# Mutations in a minibinder directed at a Bacillota DNA ligase

Target, a DNA ligase from Bacillota (possibly a single domain): MFRGEKIVFTGKLDTLSRKQAQDLVSALGGKPQAAVTKDTTILVIGKATISLFQEDSRSLKMQKVEALQEEGQAISVLSEKAFLEQVSAHLNQVVGMMKVNGK

Starting minibinder, 88 residues: SEERRRRRRMIRRLIVLLLQIILRQGYDPEKMVIFLKMTKDALDALMNGDDEAAEELLEILSELMGKDIEELKREGEKKWPDDDDEED

Co-folded model of the target and the binder:
């Protein structure tokens, strides 16, 4: 279940658009965020656009996540594939909850 | 690139169907279980590169939910146009 997960996306995703990914997170009970905060629990990274004059193509969001991790914040960094695998697992959880809770 | 665009269009249909399942009331719990399981199976097929299996599952799911395939394509294109991505 994505409940309690606060998820930020950065970079260009291969399979999903940014909006598709955010709408999917919302539908599954998570909270998509536009920016990394002290509540962020997951960063999903896509491809970075490499600048001709930069040695490091990390996004500003990734840099902020790294800083927060050094401060002790528990943030998982996922590829798009790993994110989609969690969506698949989450669908199994939603099915189970619908059978029991009856609300 | 062409395969990538086709997969994005299948994902659009999948997400439209999933949102309709999750956000709507009106399906009984037994049908909701079936619809969610088929959605998961289609997503798994896409992740494994089995585009033919994914398309078949999405087609069957659309029929079971009473959705017109052409309407689903139009909804997906309206909600998520091909060129809507931005880098931050």
């Amino acid at each position: 279940m994505f409940r309690g997960e606060k998820i930020v996306f950065t970079g260009k995703l291969d399979t999903l658009s940014r909006k598709q990914a955010q709408d999917l997170v919302s539908a599954l009970g998570g909270k998509p965020q536009a920016a990394v905060t002290k509540d962020t629990t997951i960063l999903v990274i896509g491809k970075a656009t490499i600048s001709l004059f930069q040695e490091d193509s990390r996004s500003l969001k990734m840099q902020k996540v790294e800083a927060l991790q050094e401060e002790g914040q528990a943030i998982s960094v996922l590829s798009e594939k790993a994110f989609l695998e969690q969506v698949s697992a989450h669908l199994n959880q939603v099915v189970g909850m619908m059978k029991v809770n009856g609300k | 690139s062409e395969e990538r665009r086709r997969r994005r269009r299948m994902i659009r249909r999948l997400i439209v169907l999933l949102l309709q399942i999750i956000l709507r009331q009106g399906y009984d719990p037994e049908k909701m279980v079936i619809f969610l399981k088929m959605t998961k199976d289609a997503l798994d097929a896409l992740m494994n590169g089995d585009d033919e299996a994914a398309e078949e599952l999405l087609e069957i799911l659309s029929e079971l939910m009473g959705k017109d395939i052409e309407e689903l394509k139009r909804e997906g294109e309206k909600k998520w146009p091909d060129d809507d991505d931005e880098e931050d």

The site combined a largely hydrophobic helical surface (target A27, L84, V87, L91 and M98) with a polar region around target R18, K19, Q20, D23 and K61. Binder helices 1 and 2 initially covered the hydrophobic surface, while the end of helix 4 and the acidic tail reached the polar region. All structures and binding effects here were predicted rather than measured, and may be mistaken.

## 1. Positions 32 and 88

Changing M to I at position 32 and D to W at position 88 weakened the modelled interaction. Binder M32, in helix 2, had rested on target M98. The binder's terminal D88 had formed hydrogen bonds to target T10 and the G11 backbone, and salt bridges to target R18 and K61. Losing its charged side chain may have mattered, but the candidate could not be placed reliably and neither mutation was isolated.

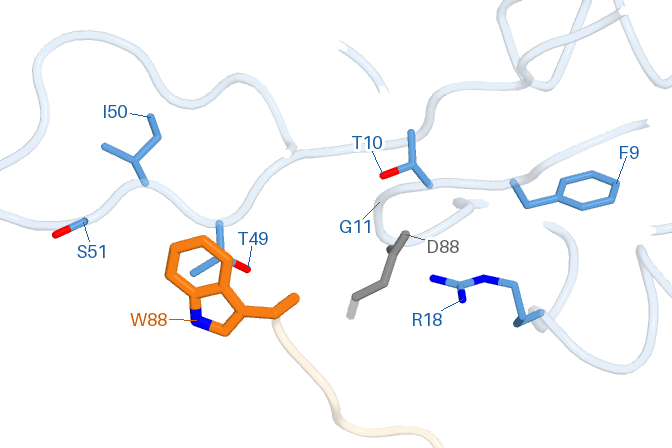
D to W at position 88, overlaid on the earlier pose near target T10, G11 and R18, with the old side chain gray, the new one orange and target residues blue. Each close-up shows one of several predicted models, with close polar atoms joined by dashes; the description keeps to bonds found in a majority of the models.

## 2. Position 47

The mutation M to F at position 47 was expected to hurt binding. In helix 2, methionine had lain against target L84 and E85. A rigid ring may have fitted there less readily than a flexible chain, although the new pose was too uncertain to confirm this.

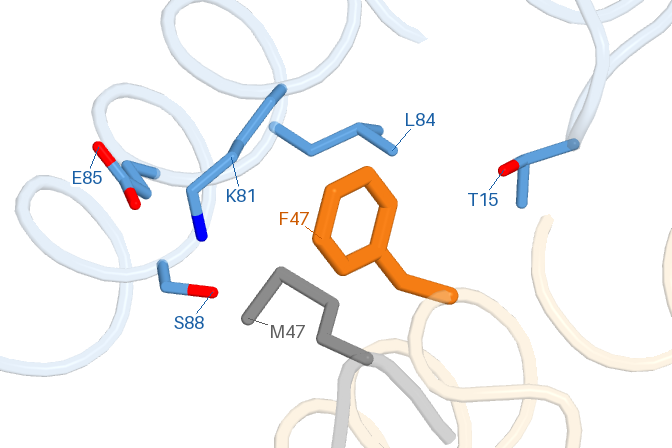
M to F at position 47, with target L84, E85 and S88.

## 3. Positions 40 and 80

With K to Y at position 40 and W to S at position 80, the modelled interaction became much weaker. Binder K40, in helix 2, had contacted target S88, L91 and N92. Binder W80, just beyond helix 4, had covered target K19, Q20 and D23 and hydrogen-bonded to D23. No dependable pose emerged. Serine probably could not replace that broad ring, though tyrosine at 40 may also have contributed.

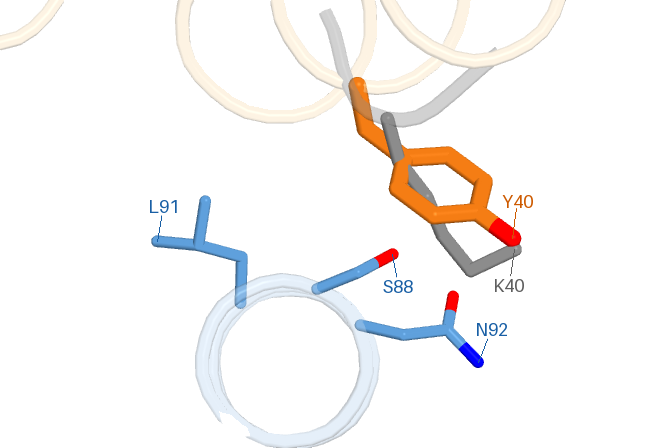
K to Y at position 40, with target S88, L91 and N92.

## 4. Positions 32 and 88

Combining M to K at position 32 with D to S at position 88 left predicted binding about the same. Lysine still touched target M98, whereas serine kept none of aspartate's contacts. The binder shifted, bringing its R12, L19 and L23 against target L16, L91 and A27, respectively, which may have offset the loss. The starting sequence remained the best design so far.

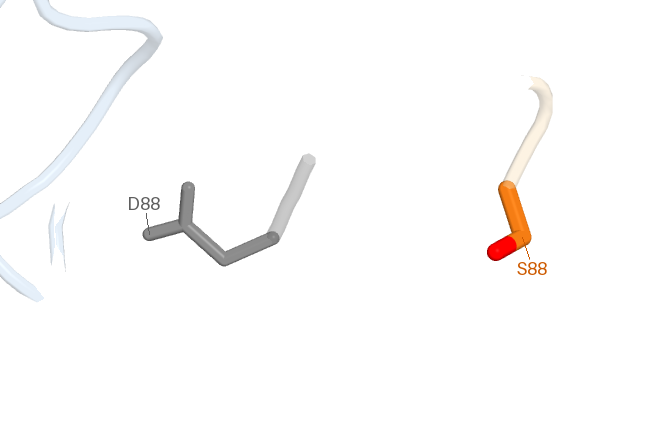
D to S at position 88, with the old binder overlaid on the new pose and no target residue near enough to draw.

## 5. Position 79

The modelled interaction grew stronger with K to L at position 79. This helix 4 residue gave up a salt bridge to target D23, and leucine made no steady target contact. As the pose shifted, binder R12 gained packing against target L16 and a hydrogen bond to target Q20. Binder L19 reached target L91, while binder M47 left target E85. The benefit therefore seemed indirect, perhaps from better seating of helix 1. The mutation was carried forward.

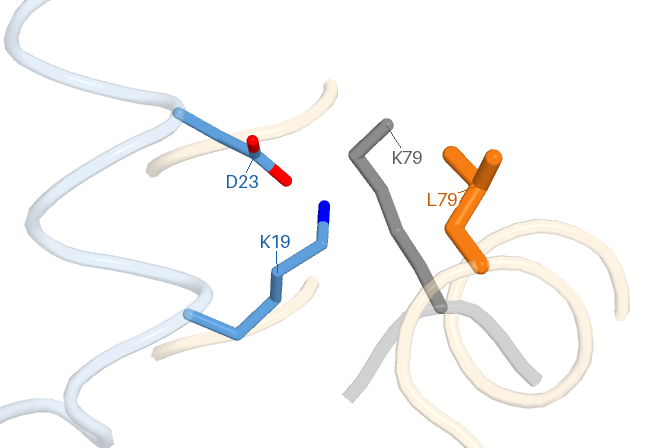
K to L at position 79, with target K19 and D23.

## 6. Positions 86 and 88

Together, E to A at position 86 and D to Y at position 88 were expected to hurt binding greatly. Both tail residues had formed salt bridges to target R18, and binder D88 had also engaged target T10, G11 and K61. The candidate's placement was uncertain, but removing both acidic side chains plausibly reduced attraction to this basic patch.

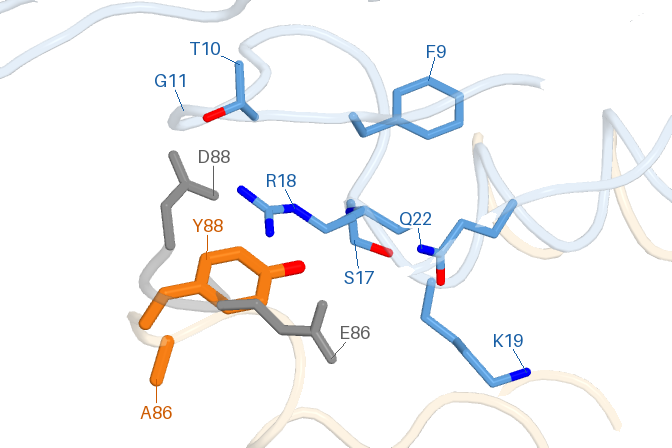
E to A at position 86 and D to Y at position 88, overlaid on the earlier pose near target T10, G11 and R18.

## 7. Positions 20 and 32

A much weaker modelled interaction followed Q to E at position 20 and M to A at position 32. Binder Q20, in helix 1, had grazed target D23 and A27, while binder M32 had contacted target M98. Glutamate might have repelled the aspartate, and alanine might have been too short to reach the methionine. Without a reliable pose, both explanations remained tentative.

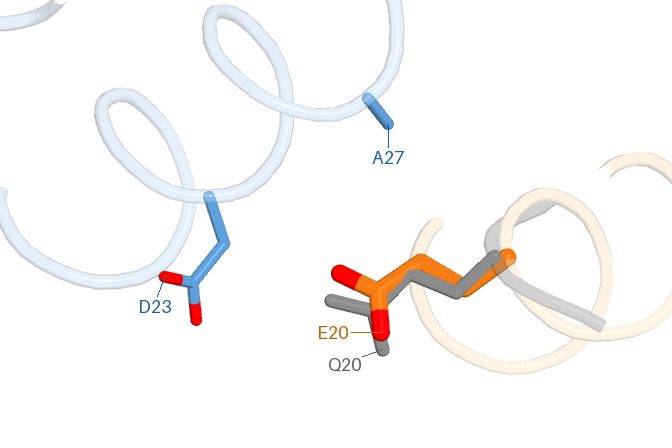
Q to E at position 20, with target D23 and A27.

## 8. Positions 53 and 80

The pairing of A to K at position 53 and W to Y at position 80 was expected to help binding. Tyrosine, likewise an aromatic hydrogen-bond donor, preserved the packing on target K19, Q20 and D23 and the bond to D23. Binder position 53, in helix 3, had no steady target contact before or after. Target Q20 gained packing from binder V16 but lost its hydrogen bond to binder R12. Neither mutation could be credited alone, and both entered the best design so far.

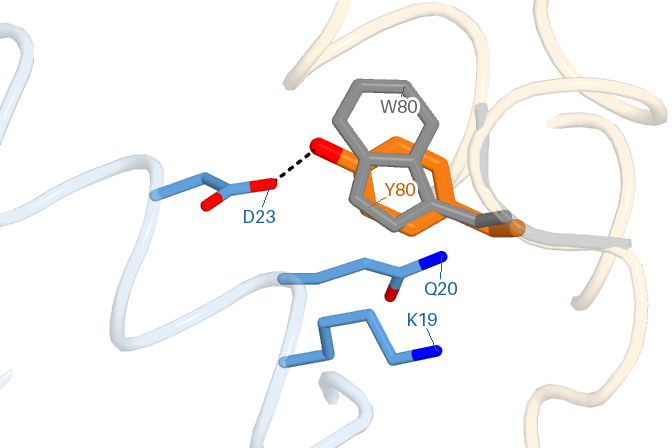
W to Y at position 80, with target K19, Q20 and D23.

## 9. Positions 19 and 87

Introducing L to F at position 19 and E to W at position 87 made the modelled interaction weaker. In helix 1, phenylalanine retained leucine's contacts with target L24 and L91, and binder L23 gained target L28. In the tail, tryptophan lay against target G11 and T49, but a backbone hydrogen bond to target R18 disappeared. The added packing may not have repaid the lost bond and negative charge.

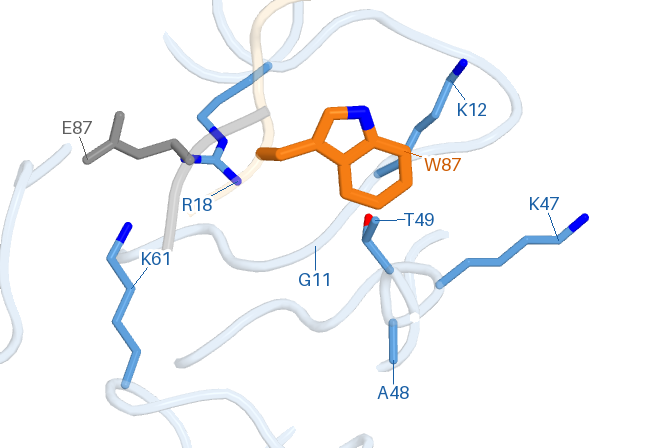
E to W at position 87, with target G11, R18 and T49.

## 10. Position 88

On its own, D to N at position 88 was expected to hurt binding. Despite its similar size, neutral asparagine lost the salt bridge to target R18 and the hydrogen bonds to target T10 and G11. Binder L36 also parted from target M98. Charge thus appeared to help anchor the tail, although candidate 4 had tolerated its loss alongside another mutation and a shifted pose.

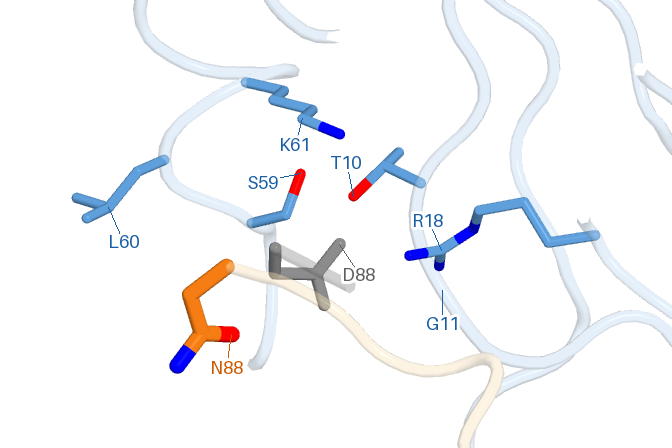
D to N at position 88, with target T10, G11, R18 and K61.

## 11. Positions 85 and 86

Predicted binding was essentially unchanged by D to E at position 85 and E to D at position 86. Binder residue 85 lost its hydrogen bond to the target R18 backbone, while residue 86 traded a faint contact with R18 for packing on target K12. Preserving the tail's charge may have made these changes tolerable. Neither was kept.

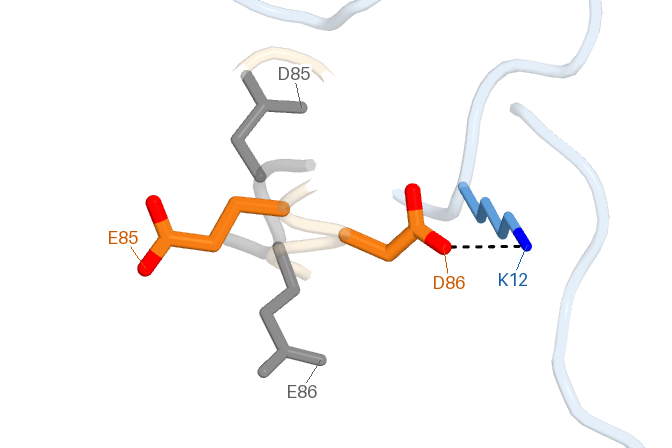
D to E at position 85 and E to D at position 86 near target K12, with the old binder overlaid on the new pose.

## 12. Positions 29 and 75

Changing P to R at position 29 and E to M at position 75 strengthened the modelled interaction. In helix 2, proline had scarcely reached target M98, whereas the longer arginine lay against both M98 and G102. Binder position 75, in helix 4, made no steady target contact in either form. Arginine's reach offered a plausible explanation, but its effect was not isolated. Both mutations were carried forward.

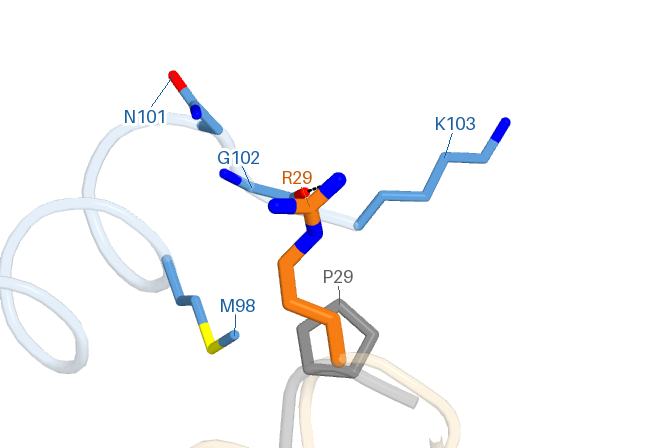
P to R at position 29, with target M98, N101 and G102.

## 13. Positions 44 and 80

The candidate carrying D to L at position 44 and Y to D at position 80 had a far weaker modelled interaction. Binder D44, in helix 2, had hydrogen-bonded to target S88, which leucine's side chain could not do. At binder position 80, a short acid replaced the ring beside target K19, Q20 and D23, possibly sacrificing packing and repelling D23. The new contacts could not be determined.

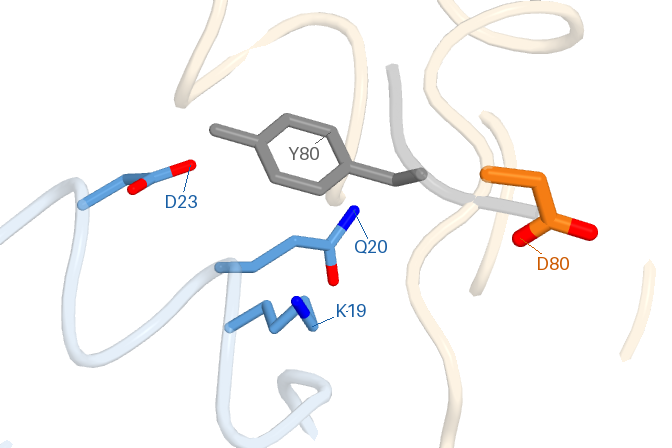
Y to D at position 80, with target K19, Q20 and D23.

## 14. Positions 29 and 80

The mutations R to I at position 29 and Y to F at position 80 were expected to hurt binding severely. Isoleucine was shorter than the arginine that had reached target M98 and G102, and phenylalanine lacked tyrosine's hydroxyl for bonding to target D23. Either loss could have mattered, and no trustworthy pose was available to distinguish them.

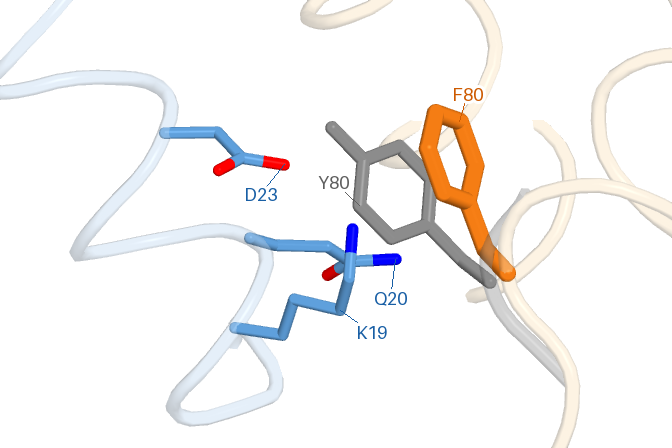
Y to F at position 80, overlaid on the earlier pose beside target K19, Q20 and D23.

## 15. Positions 84 and 85

The modelled interaction held roughly steady with D to G at position 84 and D to E at position 85. Binder D84 had lacked a stable target contact, and binder D85 had only brushed target K12, L13, S17 and R18. Neither replacement engaged the target, suggesting that this stretch of tail contributed little directly. The candidate was set aside.

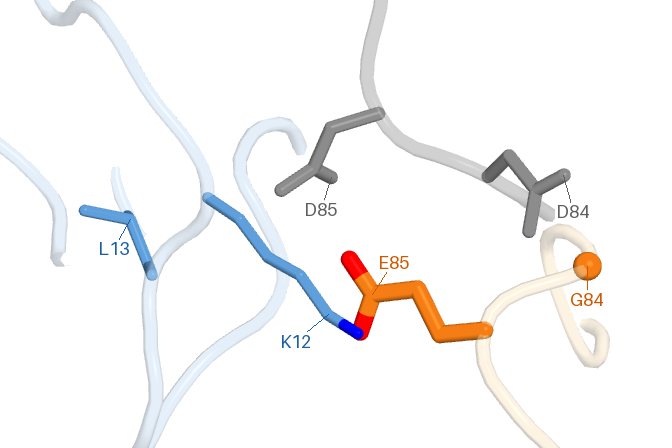
D to G at position 84 and D to E at position 85 near target K12 and L13, with the old binder overlaid on the new pose.

## 16. Position 86

Alone, E to D at position 86 was expected neither to help nor to hurt appreciably. A marginal contact with target R18 became a hydrogen bond from the binder backbone, and binder M47 regained target E85. These additions brought no evident advantage, consistent with either acid suiting this tail position. Glutamate was retained.

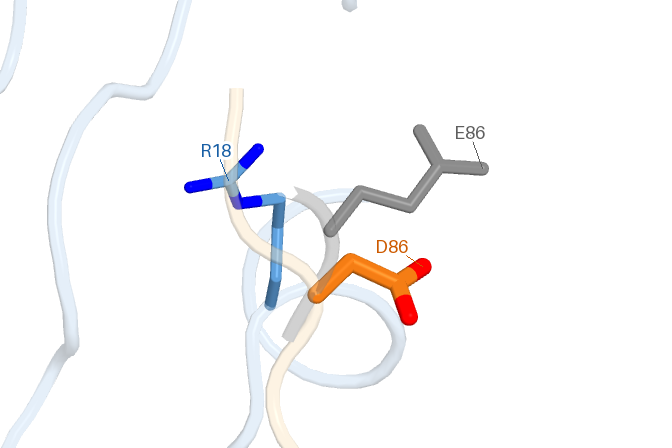
E to D at position 86, with target R18.

## 17. Positions 29 and 40

With R to V at position 29 and K to Q at position 40, the modelled interaction got weaker. Valine still touched target M98 but no longer reached G102. Glutamine kept the packing on target S88, L91 and N92 and added hydrogen bonds to S88. Shorter reach or lost positive charge may have outweighed those bonds.

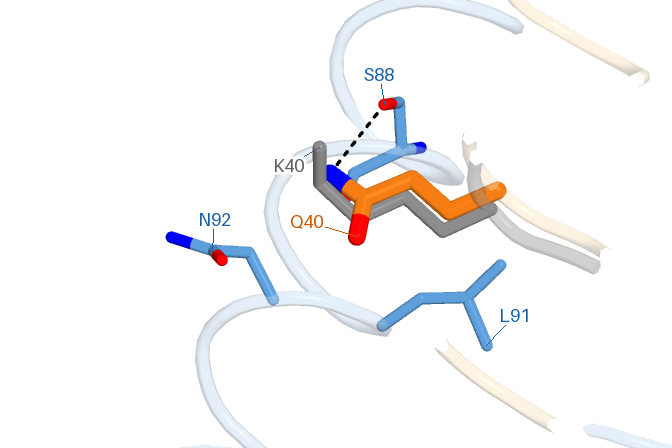
K to Q at position 40, with target S88, L91 and N92.

## 18. Position 20

The single mutation Q to V at position 20 sharply weakened the modelled interaction. Glutamine had only skimmed target D23 and A27; valine pressed against D23, and binder L23 gained target L28. The contacts did not explain so large an effect. A nonpolar group beside aspartate, or valine's lower preference for helices, may have contributed.

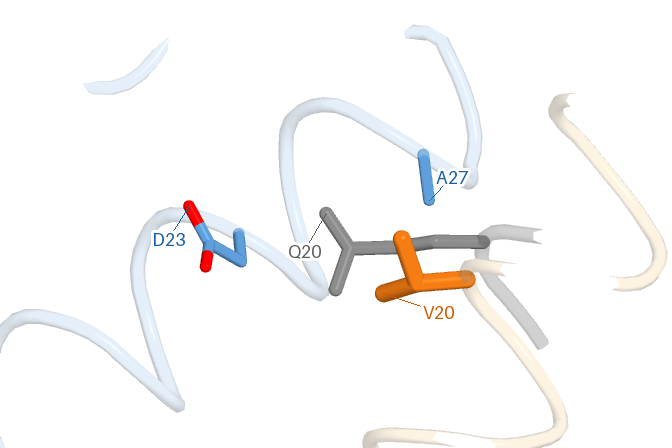
Q to V at position 20, with target D23 and A27.

## 19. Positions 23 and 32

Combining L to M at position 23 with M to K at position 32 was expected to hurt binding. Binder residue 23 nearly lost touch with target A27, and binder L19 left target L91, while lysine maintained contact with target M98. Because the same lysine had been tolerated in candidate 4, looser helix 1 packing seemed the likelier cause, though the backgrounds differed.

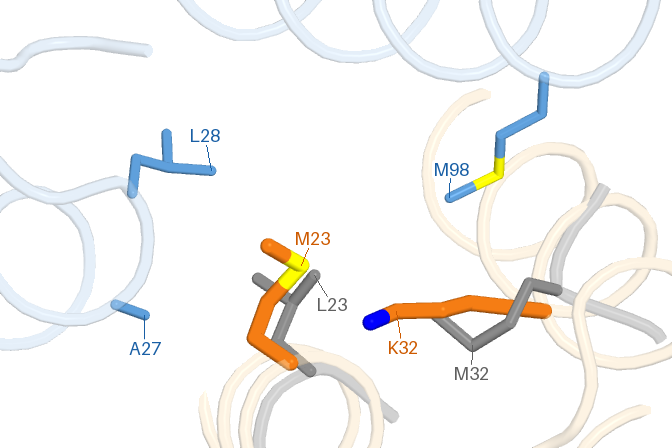
L to M at position 23 and M to K at position 32, with target A27, L28 and M98.

## The resulting design and what the predictions favored

Best design overall: SEERRRRRRMIRRLIVLLLQIILRQGYDREKMVIFLKMTKDALDALMNGDDEKAEELLEILSELMGKDIEELKRMGEKLYPDDDDEED

This design carried P to R at position 29, A to K at position 53, E to M at position 75, K to L at position 79 and W to Y at position 80. Its interface was predicted with confidence, and its modelled interaction was far stronger than the starting design's.

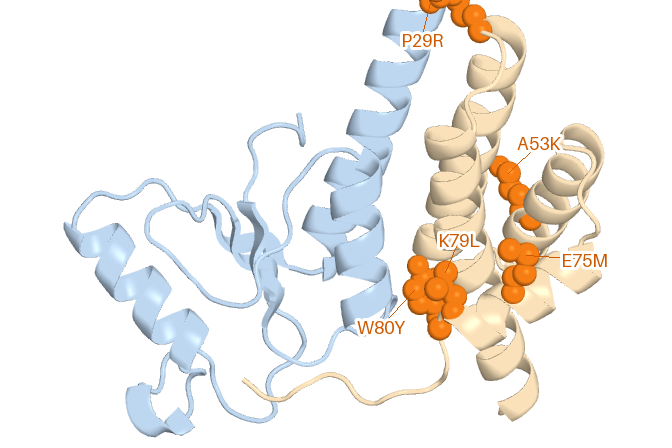
The final complex, with the target pale blue, the binder pale orange and side chains that differ from the start as orange spheres.

The predictions favored a largely aliphatic face on helices 1 and 2. Binder L19 and L23 covered target L24, L91 and A27; binder M32, V33 and L36 gathered around target M98; and binder L43 and M47 met target V87 and L84. Long basic side chains bordered this face, with binder R12 on target T15, L16 and Q20, binder R29 reaching target G102, and binder K40 across target S88, L91 and N92. Binder D44 supplied a hydrogen bond to target S88.

In the polar region, the predictions favored an aromatic hydrogen-bond donor at binder position 80, facing target D23, and aspartate at binder position 88, facing target R18 and K61. They also preferred glutamine at binder position 20 and leucine over lysine at 79, although neither made substantial target contact. Binder positions 84 to 86 tolerated modest changes that left the tail acidic.

Single mutations argued for avoiding valine at binder position 20, phenylalanine at 47 and asparagine at 88. Paired mutations suggested, less firmly, avoiding an acid beside target D23, a shorter side chain at binder position 29, replacement of binder L23 or K40, bulky aromatics at the tail's tip, and loss of either the ring or the hydrogen-bond donor at binder position 80.